The site on this bacterial STAS domain-containing protein posed a mixed chemical problem. Aromatic and aliphatic side chains, which are costly to leave in water, lay beside carboxylates and amides, which are costly to bury without partners. A binder had to cover the first kind while satisfying the second.

Target sequence: MKALSYGEITDGGLSVFQSVARLDDDNRLVLTFEGAIRIDNPYRYLSSYLDELARVLPQHPITSTVMDFVKMRFCNSNGFYVIMDIVDAVYNLVPGRVTVRRILDDDWQHETLPILLNLNEEHVAARTTFEDVKET

Starting minibinder, 84 residues: RRRTPREVVADALRELQRRHPGRDVAAVLAGLSPRLAEYIAAGDPKGVADEAADFYVEHGPRLTAEERRIVFQLVRIVRQAARE

A model of the two together, with the target as the first chain:
């Protein structure tokens, strides 16, 4: 497992949100989202992560993707915008199937993620499968 | 040719209505948020997207599943159109 890039938001010196892009030995991109976005301008912290993703994702022979939202707890409106940009980068730059992990009983994730991922576009929907996970 | 801001909002509502053929989406949005209806009437795409996203964050748990889809799809459609 090789780390390709990471993004982090800190508040008062504490990490409150992280997104990590990793490449496994089978050329699978594993992209995780953890924590909460509550600040007004998440792009202040995450614009370099977005730029790095755009640069590094095409450099690797990625054949499939896992997007893991299991530990994503909260996202304000500006957080939706930055998450959309991260997700769009993957769909635009990386080929293959996309598996989206989400919490089985989380209404927010079940209603919001299909729209956030842009599943109304056929090229996205055709590639996407959801994996529902029980919260532990 | 670039669309005017008013055309962006009109196109977004047309697409949203296409996705929800059994509901009057404009009436639903106006009934949920008079402030959102004002941004729609003004033809202000940024105002529409930002107000809809804020409304979703604040009121989402109290909306029906269909209302959530309508509101957040509006955010997605308008934002994507505005990033031309």
């Amino acid at each position: 497992m090789k780390a390709l890039s990471y993004g982090e938001i800190t508040d008062g010196g504490l990490s409150v949100f992280q997104s990590v892009a990793r490449l496994d030995d089978d050329n699978r991109l594993v992209l995780t989202f953890e924590g909460a976005i509550r600040i007004d301008n998440p792009y202040r912290y995450l614009s370099s992560y977005l730029d790095e993703l755009a640069r590094v994702l095409p450099q690797h022979p990625i054949t499939s993707t896992v997007m893991d939202f299991v530990k994503m707890r909260f996202c304000n409106s500006n957080g939706f915008y930055v998450i959309m940009d991260i997700v769009d980068a993957v769909y635009n730059l990386v080929p293959g199937r996309v598996t989206v992990r989400r919490i089985l009983d989380d209404d927010w994730q079940h209603e919001t993620l299909p729209i956030l991922l842009n599943l109304n576009e056929e090229h996205v929907a055709a590639r996407t499968t959801f994996e529902d996970v029980k919260e532990t | 040719r670039r669309r005017t801001p008013r055309e962006v909002v009109a196109d977004a509502l047309r697409e949203l209505q296409r996705r929800h053929p059994g509901r009057d989406v404009a009436a639903v949005l106006a009934g949920l948020s008079p402030r959102l209806a004002e941004y729609i009437a003004a033809g202000d795409p940024k105002g529409v997207a930002d107000e809809a996203a804020d409304f979703y964050v604040e009121h989402g748990p109290r909306l029906t599943a269909e209302e959530r889809r309508i509101v957040f799809q509006l955010v997605r459609i308008v934002r994507q159109a505005a990033r031309e």

All structures and effects on binding described here came from computation, not from laboratory measurement. Each trial altered the incumbent, the best binder so far, and was compared with it.

Trial 1 made Tyr56→Lys, and predicted binding was much weaker. The binder's tyrosine had rested against target Phe80 and hydrogen-bonded to target Thr112. The variant had no reliable pose, but a flexible, charged chain was probably a poor replacement for a ring beside an aromatic surface.

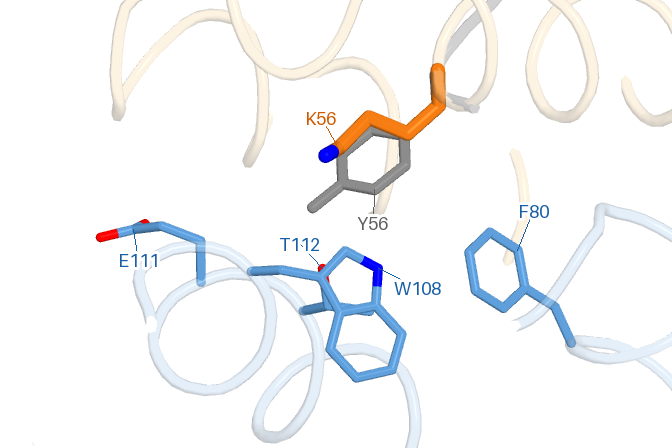
Tyr56→Lys is laid onto the earlier pose, with the old side chain gray, the new one orange, and target Phe80, Trp108, Glu111 and Thr112 blue. Only one of the repeated predictions is pictured each time, with dashes for its possible hydrogen bonds; the description keeps to bonds found in a majority of the models.

Trial 2 combined Asp54→Lys, Tyr56→Arg and Arg69→Gln, and came out far behind in the prediction. Besides the tyrosine's contacts, it put at risk a hydrogen bond from binder Asp54 to target Ser77 and a salt bridge from binder Arg69 to target Glu111. No dependable complex emerged, and the damage could not be apportioned.

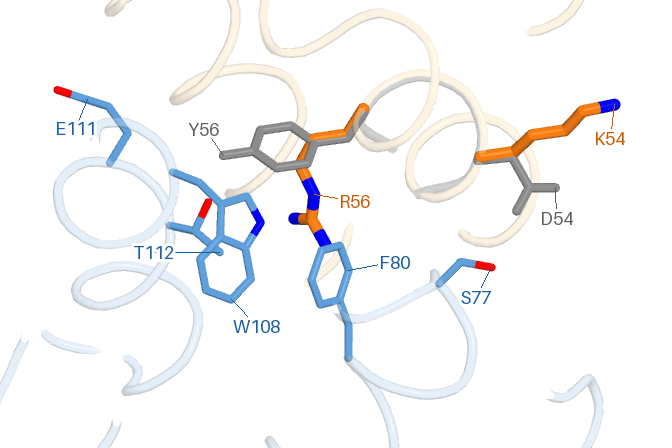
Tyr56→Arg and Asp54→Lys are overlaid on the earlier pose near target Ser77, Phe80 and Thr112.

In trial 3, Arg76→Tyr was predicted to be highly deleterious. The binder's arginine had lain against target Met84, Ile115 and Asn118, paired with Asp88, and hydrogen-bonded to the backbone of Ile115 and Leu116. The variant's placement was uncertain. A rigid, neutral ring presumably could not reproduce this mix of reach, charge and hydrogen-bond donors.

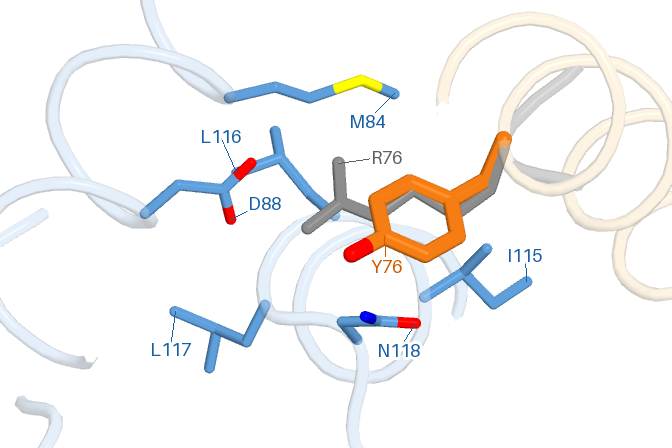
Arg76→Tyr is overlaid on the earlier pose beside target Met84, Asp88, Ile115 and Leu116.

With Val57→Lys, Arg76→Gln and Gln80→Phe in trial 4, computed binding fell steeply. Binder Val57 had nestled among target Phe74, Asn76, Ser77 and Phe80, while binder Gln80 had hydrogen-bonded to target Asn118. Both were replaced along with the well-connected arginine, and no credible pose remained to separate their effects.

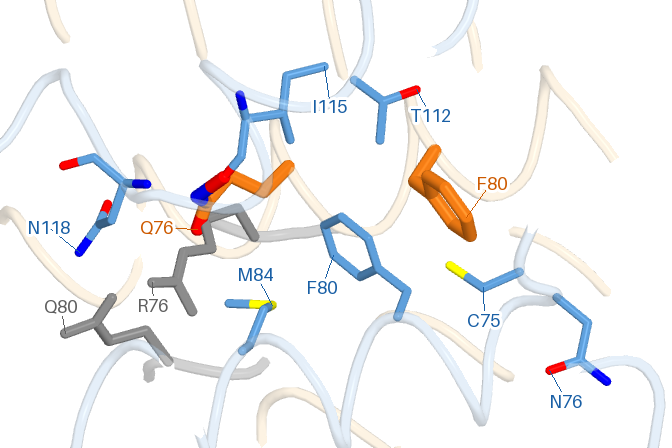
Arg76→Gln and Gln80→Phe are shown with target Met84, Ile115 and Asn118.

Trial 5 made Gln80→Asn, and predicted binding was much stronger. The shorter amide kept the hydrogen bond to target Asn118, while binder Arg68 took over the salt bridge to target Glu111 from Arg69. Having one fewer rotatable bond may have made the amide easier to hold in place, though the contacts hardly explained so large a gain. This variant became the incumbent.

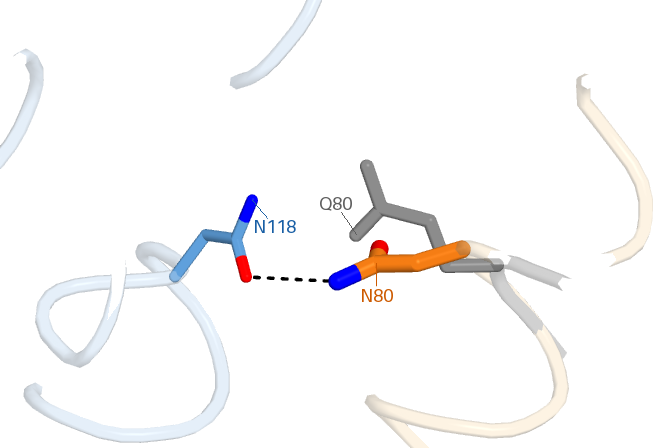
Gln80→Asn is shown beside target Asn118.

Arg79→Tyr, in trial 6, was predicted to be beneficial. The arginine had touched target Tyr81, hydrogen-bonded to Tyr43 and formed a salt bridge with Asp85. The tyrosine covered both Tyr81 and Met84 and hydrogen-bonded to Asp85. Its added nonpolar contact plausibly outweighed the lost charge pair and Tyr43 bond. Binder Arg76 gave up its bond to the backbone of target Ile115. The substitution was carried forward.

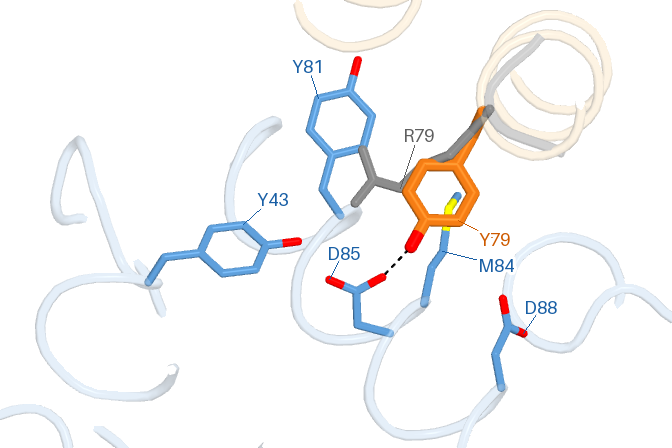
Arg79→Tyr is shown with target Tyr43, Tyr81, Met84 and Asp85.

Trial 7 made Asn80→Phe, and computed binding went down sharply, leaving no trustworthy pose. Phenylalanine could not replace the amide's hydrogen bond to target Asn118, and its bulk was probably ill suited to this polar spot.

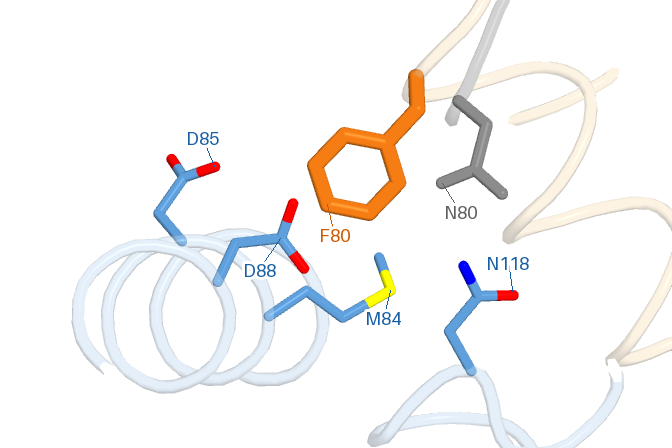
Asn80→Phe is shown with target Met84, Asp85, Asp88 and Asn118.

Trial 8 joined Arg19→Glu, Val57→Leu and Gln73→Ala, a set predicted to be very harmful. The glutamate still hydrogen-bonded to target Asn120 but lacked the arginine's packing against it. The leucine missed target Phe74, and the alanine only grazed target Ile115, where the glutamine had rested. Binder Phe72 also lost target Met84. The interface seemed to have loosened in several places, with no single cause isolated.

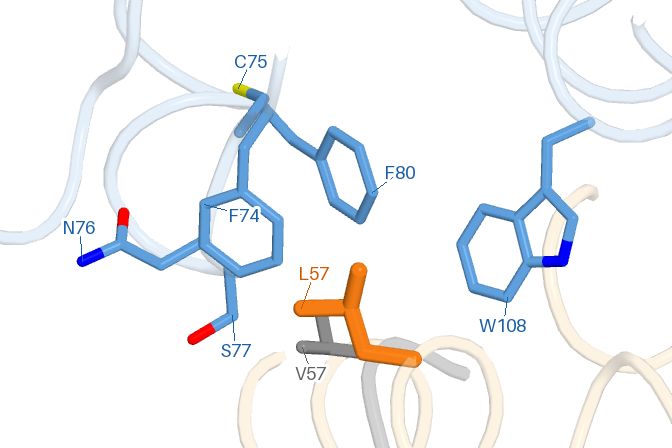
Val57→Leu is shown with target Phe74, Asn76, Ser77 and Phe80.

In trial 9, Pro61→Ile came out far behind in the prediction. The proline had made no lasting contact with the target and the variant could not be placed reliably, so contacts offered no explanation. Proline restricts the backbone, and it may have helped shape the binder's fourth helix.

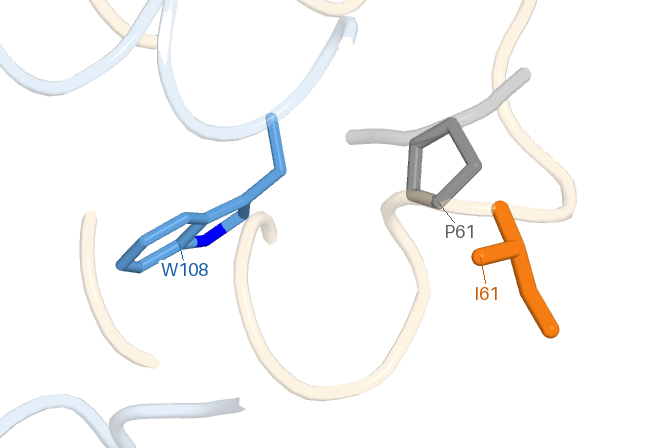
Pro61→Ile is shown with target Trp108.

Trial 10 combined Gly60→Met, Arg76→Tyr and Asn80→Ser, and predicted binding was far weaker, with no settled pose. The glycine had not engaged the target consistently, whereas the asparagine had bonded to target Asn118. Since Arg76→Tyr had been very harmful in the prediction by itself, little could be learned about the other substitutions.

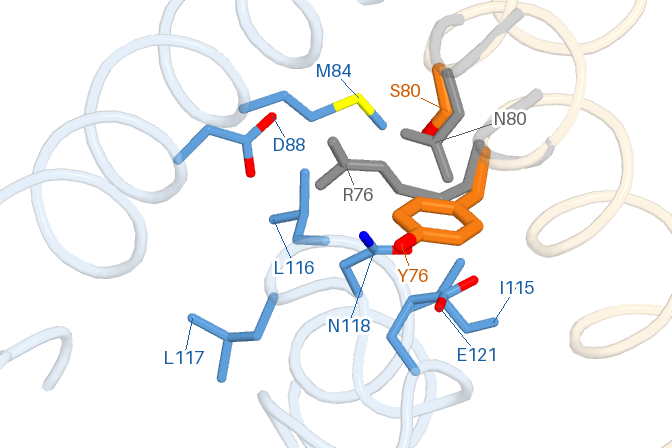
Arg76→Tyr and Asn80→Ser are overlaid on the earlier pose near target Met84, Asp88 and Asn118.

Computed binding went down with Arg19→Asp in trial 11. The aspartate kept a hydrogen bond to target Asn120 but lost the packing of the longer side chain. Binder Glu15 also came close to target Glu121, a like charge. These costs apparently exceeded the benefit of a new hydrogen bond from binder Arg76 to target Asn118.

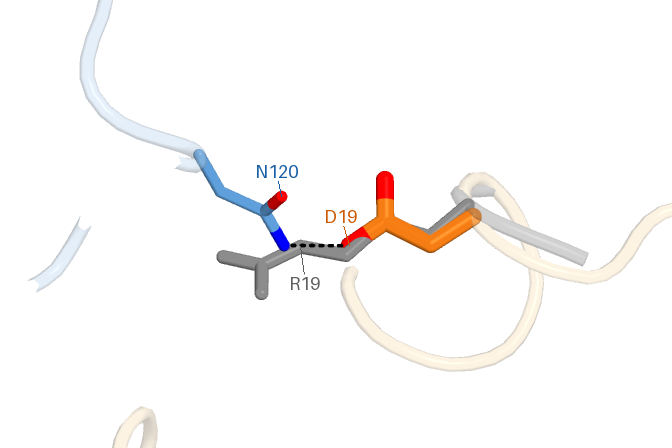
Arg19→Asp is shown beside target Asn120.

Trial 12 brought together Ala53→Asn, Ile70→Met and Phe72→Leu, and came out ahead in the prediction. Where the alanine had only touched target Ser77, the asparagine also bonded to its backbone and reached Tyr81. The leucine kept the phenylalanine's contacts with target Phe80, Thr112 and Ile115 but gave up Met84 and Leu116. Position 70 made no steady contact before or after.

Nearby, binder Val75 met target Tyr81, binder Arg76 settled against target Leu116, and binder Tyr56 moved its hydrogen bond from target Thr112 to Glu111. The smaller leucine may have let its neighbours draw closer, but no substitution could be credited individually. All three entered the incumbent.

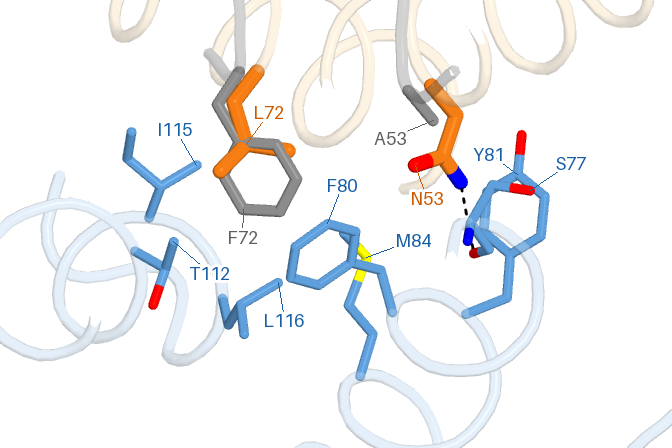
Phe72→Leu and Ala53→Asn are shown with target Ser77, Phe80, Tyr81, Thr112 and Ile115.

Asp54→Thr, Asn80→Trp and Arg83→Gln, in trial 13, were together predicted to be strongly deleterious. The threonine lost the hydrogen bond to target Ser77, and the tryptophan traded the bond to target Asn118 for a glancing contact with Asp88. The glutamine gave up the arginine's salt bridges with target Asp85 and Asp88. Hydrogen bonds gained elsewhere, including one from binder Tyr79 to target Tyr43, seemingly did not compensate.

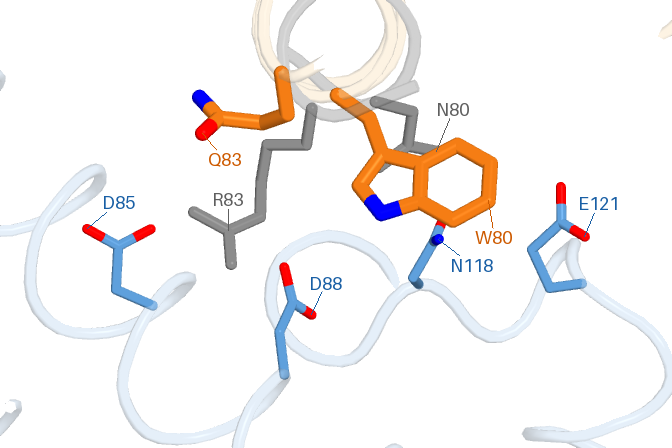
Asn80→Trp and Arg83→Gln are shown with target Asp85, Asp88 and Asn118.

Trial 14 made Tyr56→Ile, Arg76→Val and Tyr79→Ala, and computed binding dropped heavily. The original side chains had covered target Phe80, Tyr81 and Met84 and supplied polar partners for Glu111, Asp85 and Asp88. Their smaller, nonpolar replacements could offer no such partners, and no convincing complex formed. Any or all could have been responsible.

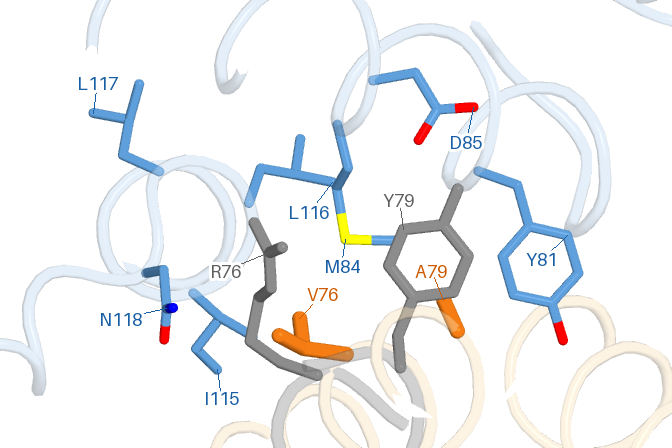
Arg76→Val and Tyr79→Ala are shown with target Tyr81, Met84, Asp85 and Ile115.

In trial 15, Arg76→Lys made predicted binding much weaker and left the pose uncertain. Lysine preserved the positive charge, so charge alone appeared insufficient. Arginine's broad, flat guanidinium group was probably needed to engage target Asp88 and the Leu116 backbone at once, which would also fit the results with tyrosine, glutamine and valine.

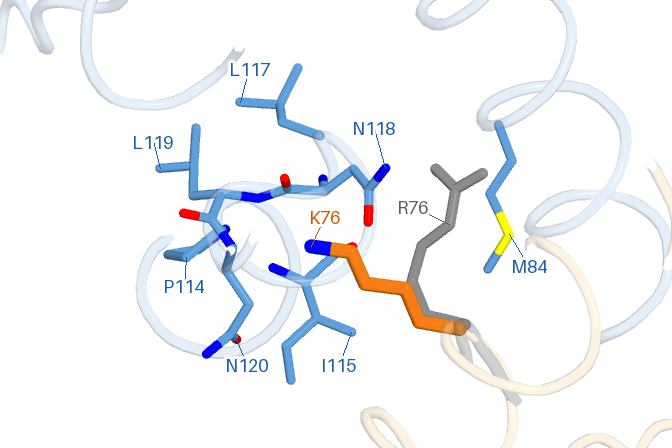
Arg76→Lys is overlaid on the earlier pose near target Met84, Ile115 and Asn118.

Trial 16 combined Arg19→Lys, Asp50→Ile and Val57→Tyr, and was predicted to be very harmful. The lysine touched target Asn120 without the arginine's hydrogen bond, and the isoleucine lost the aspartate's bonds to target Tyr81. The tyrosine reached further than the valine, to target Phe74 and Cys75, bonding to the latter's backbone. However, binder Tyr56 lost target Phe80, and binder Glu15 again approached target Glu121. The larger ring may have displaced its neighbour, though its effect was not isolated.

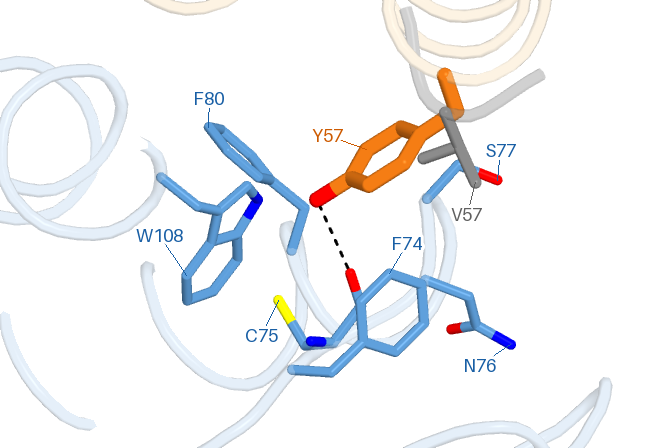
Val57→Tyr is shown with target Phe74, Cys75, Asn76, Ser77 and Phe80.

Arg83→Lys, in trial 17, was predicted to be neutral. The lysine retained the salt bridges with target Asp85 and Asp88, although binder Arg76 lost its packing against target Leu116. Positive charge seemed to be enough at position 83. The incumbent was kept.

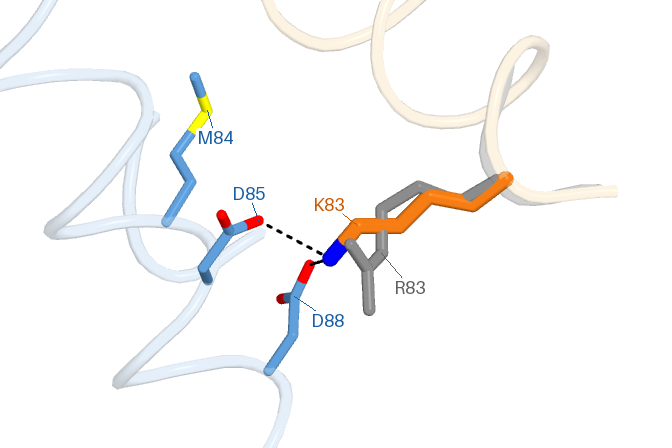
Arg83→Lys is shown with target Met84, Asp85 and Asp88.

The best design overall came from trial 12 and carried Ala53→Asn, Ile70→Met, Phe72→Leu, Arg79→Tyr and Gln80→Asn. Its predicted binding was far stronger than that of the start, and its interface was modelled with confidence.

Final sequence: RRRTPREVVADALRELQRRHPGRDVAAVLAGLSPRLAEYIAAGDPKGVADEANDFYVEHGPRLTAEERRMVLQLVRIVYNAARE

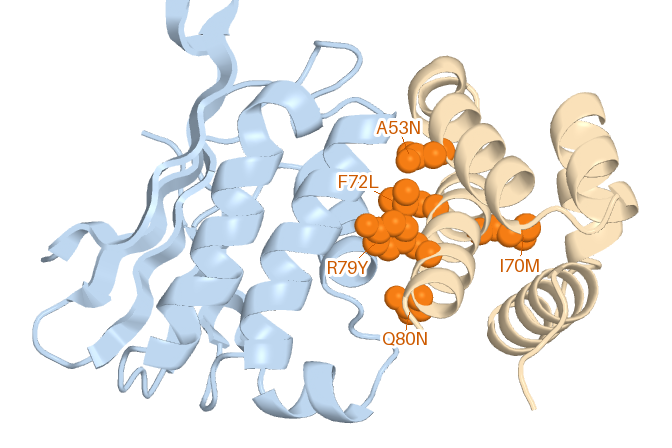
The whole final complex is shown with the target pale blue, the binder pale orange, and side chains that differ from the start as orange spheres.

The predictions favored a binder whose fourth and fifth helices covered the target's nonpolar patch with side chains that also satisfied nearby polar groups. They favored arginine specifically at binder position 76, spanning target Met84, Asp88 and the Leu116 backbone. Tyrosine suited position 56, against target Phe80, and position 79, over target Tyr81 and Met84 with a bond to Asp85. Position 80 did best with a short amide facing target Asn118, position 19 with arginine along target Asn120, and position 83 with either arginine or lysine beside the target's aspartates.

Binder Asp50, Asn53, Asp54, Val57 and Leu72 completed the favored arrangement, though these positions were only varied in combinations. The predictions argued against replacing Arg76, even with lysine, and against a positive side chain at 56, an aromatic ring at 80 or an acid at 19. They also favored keeping Pro61, despite its lack of steady contact with the target.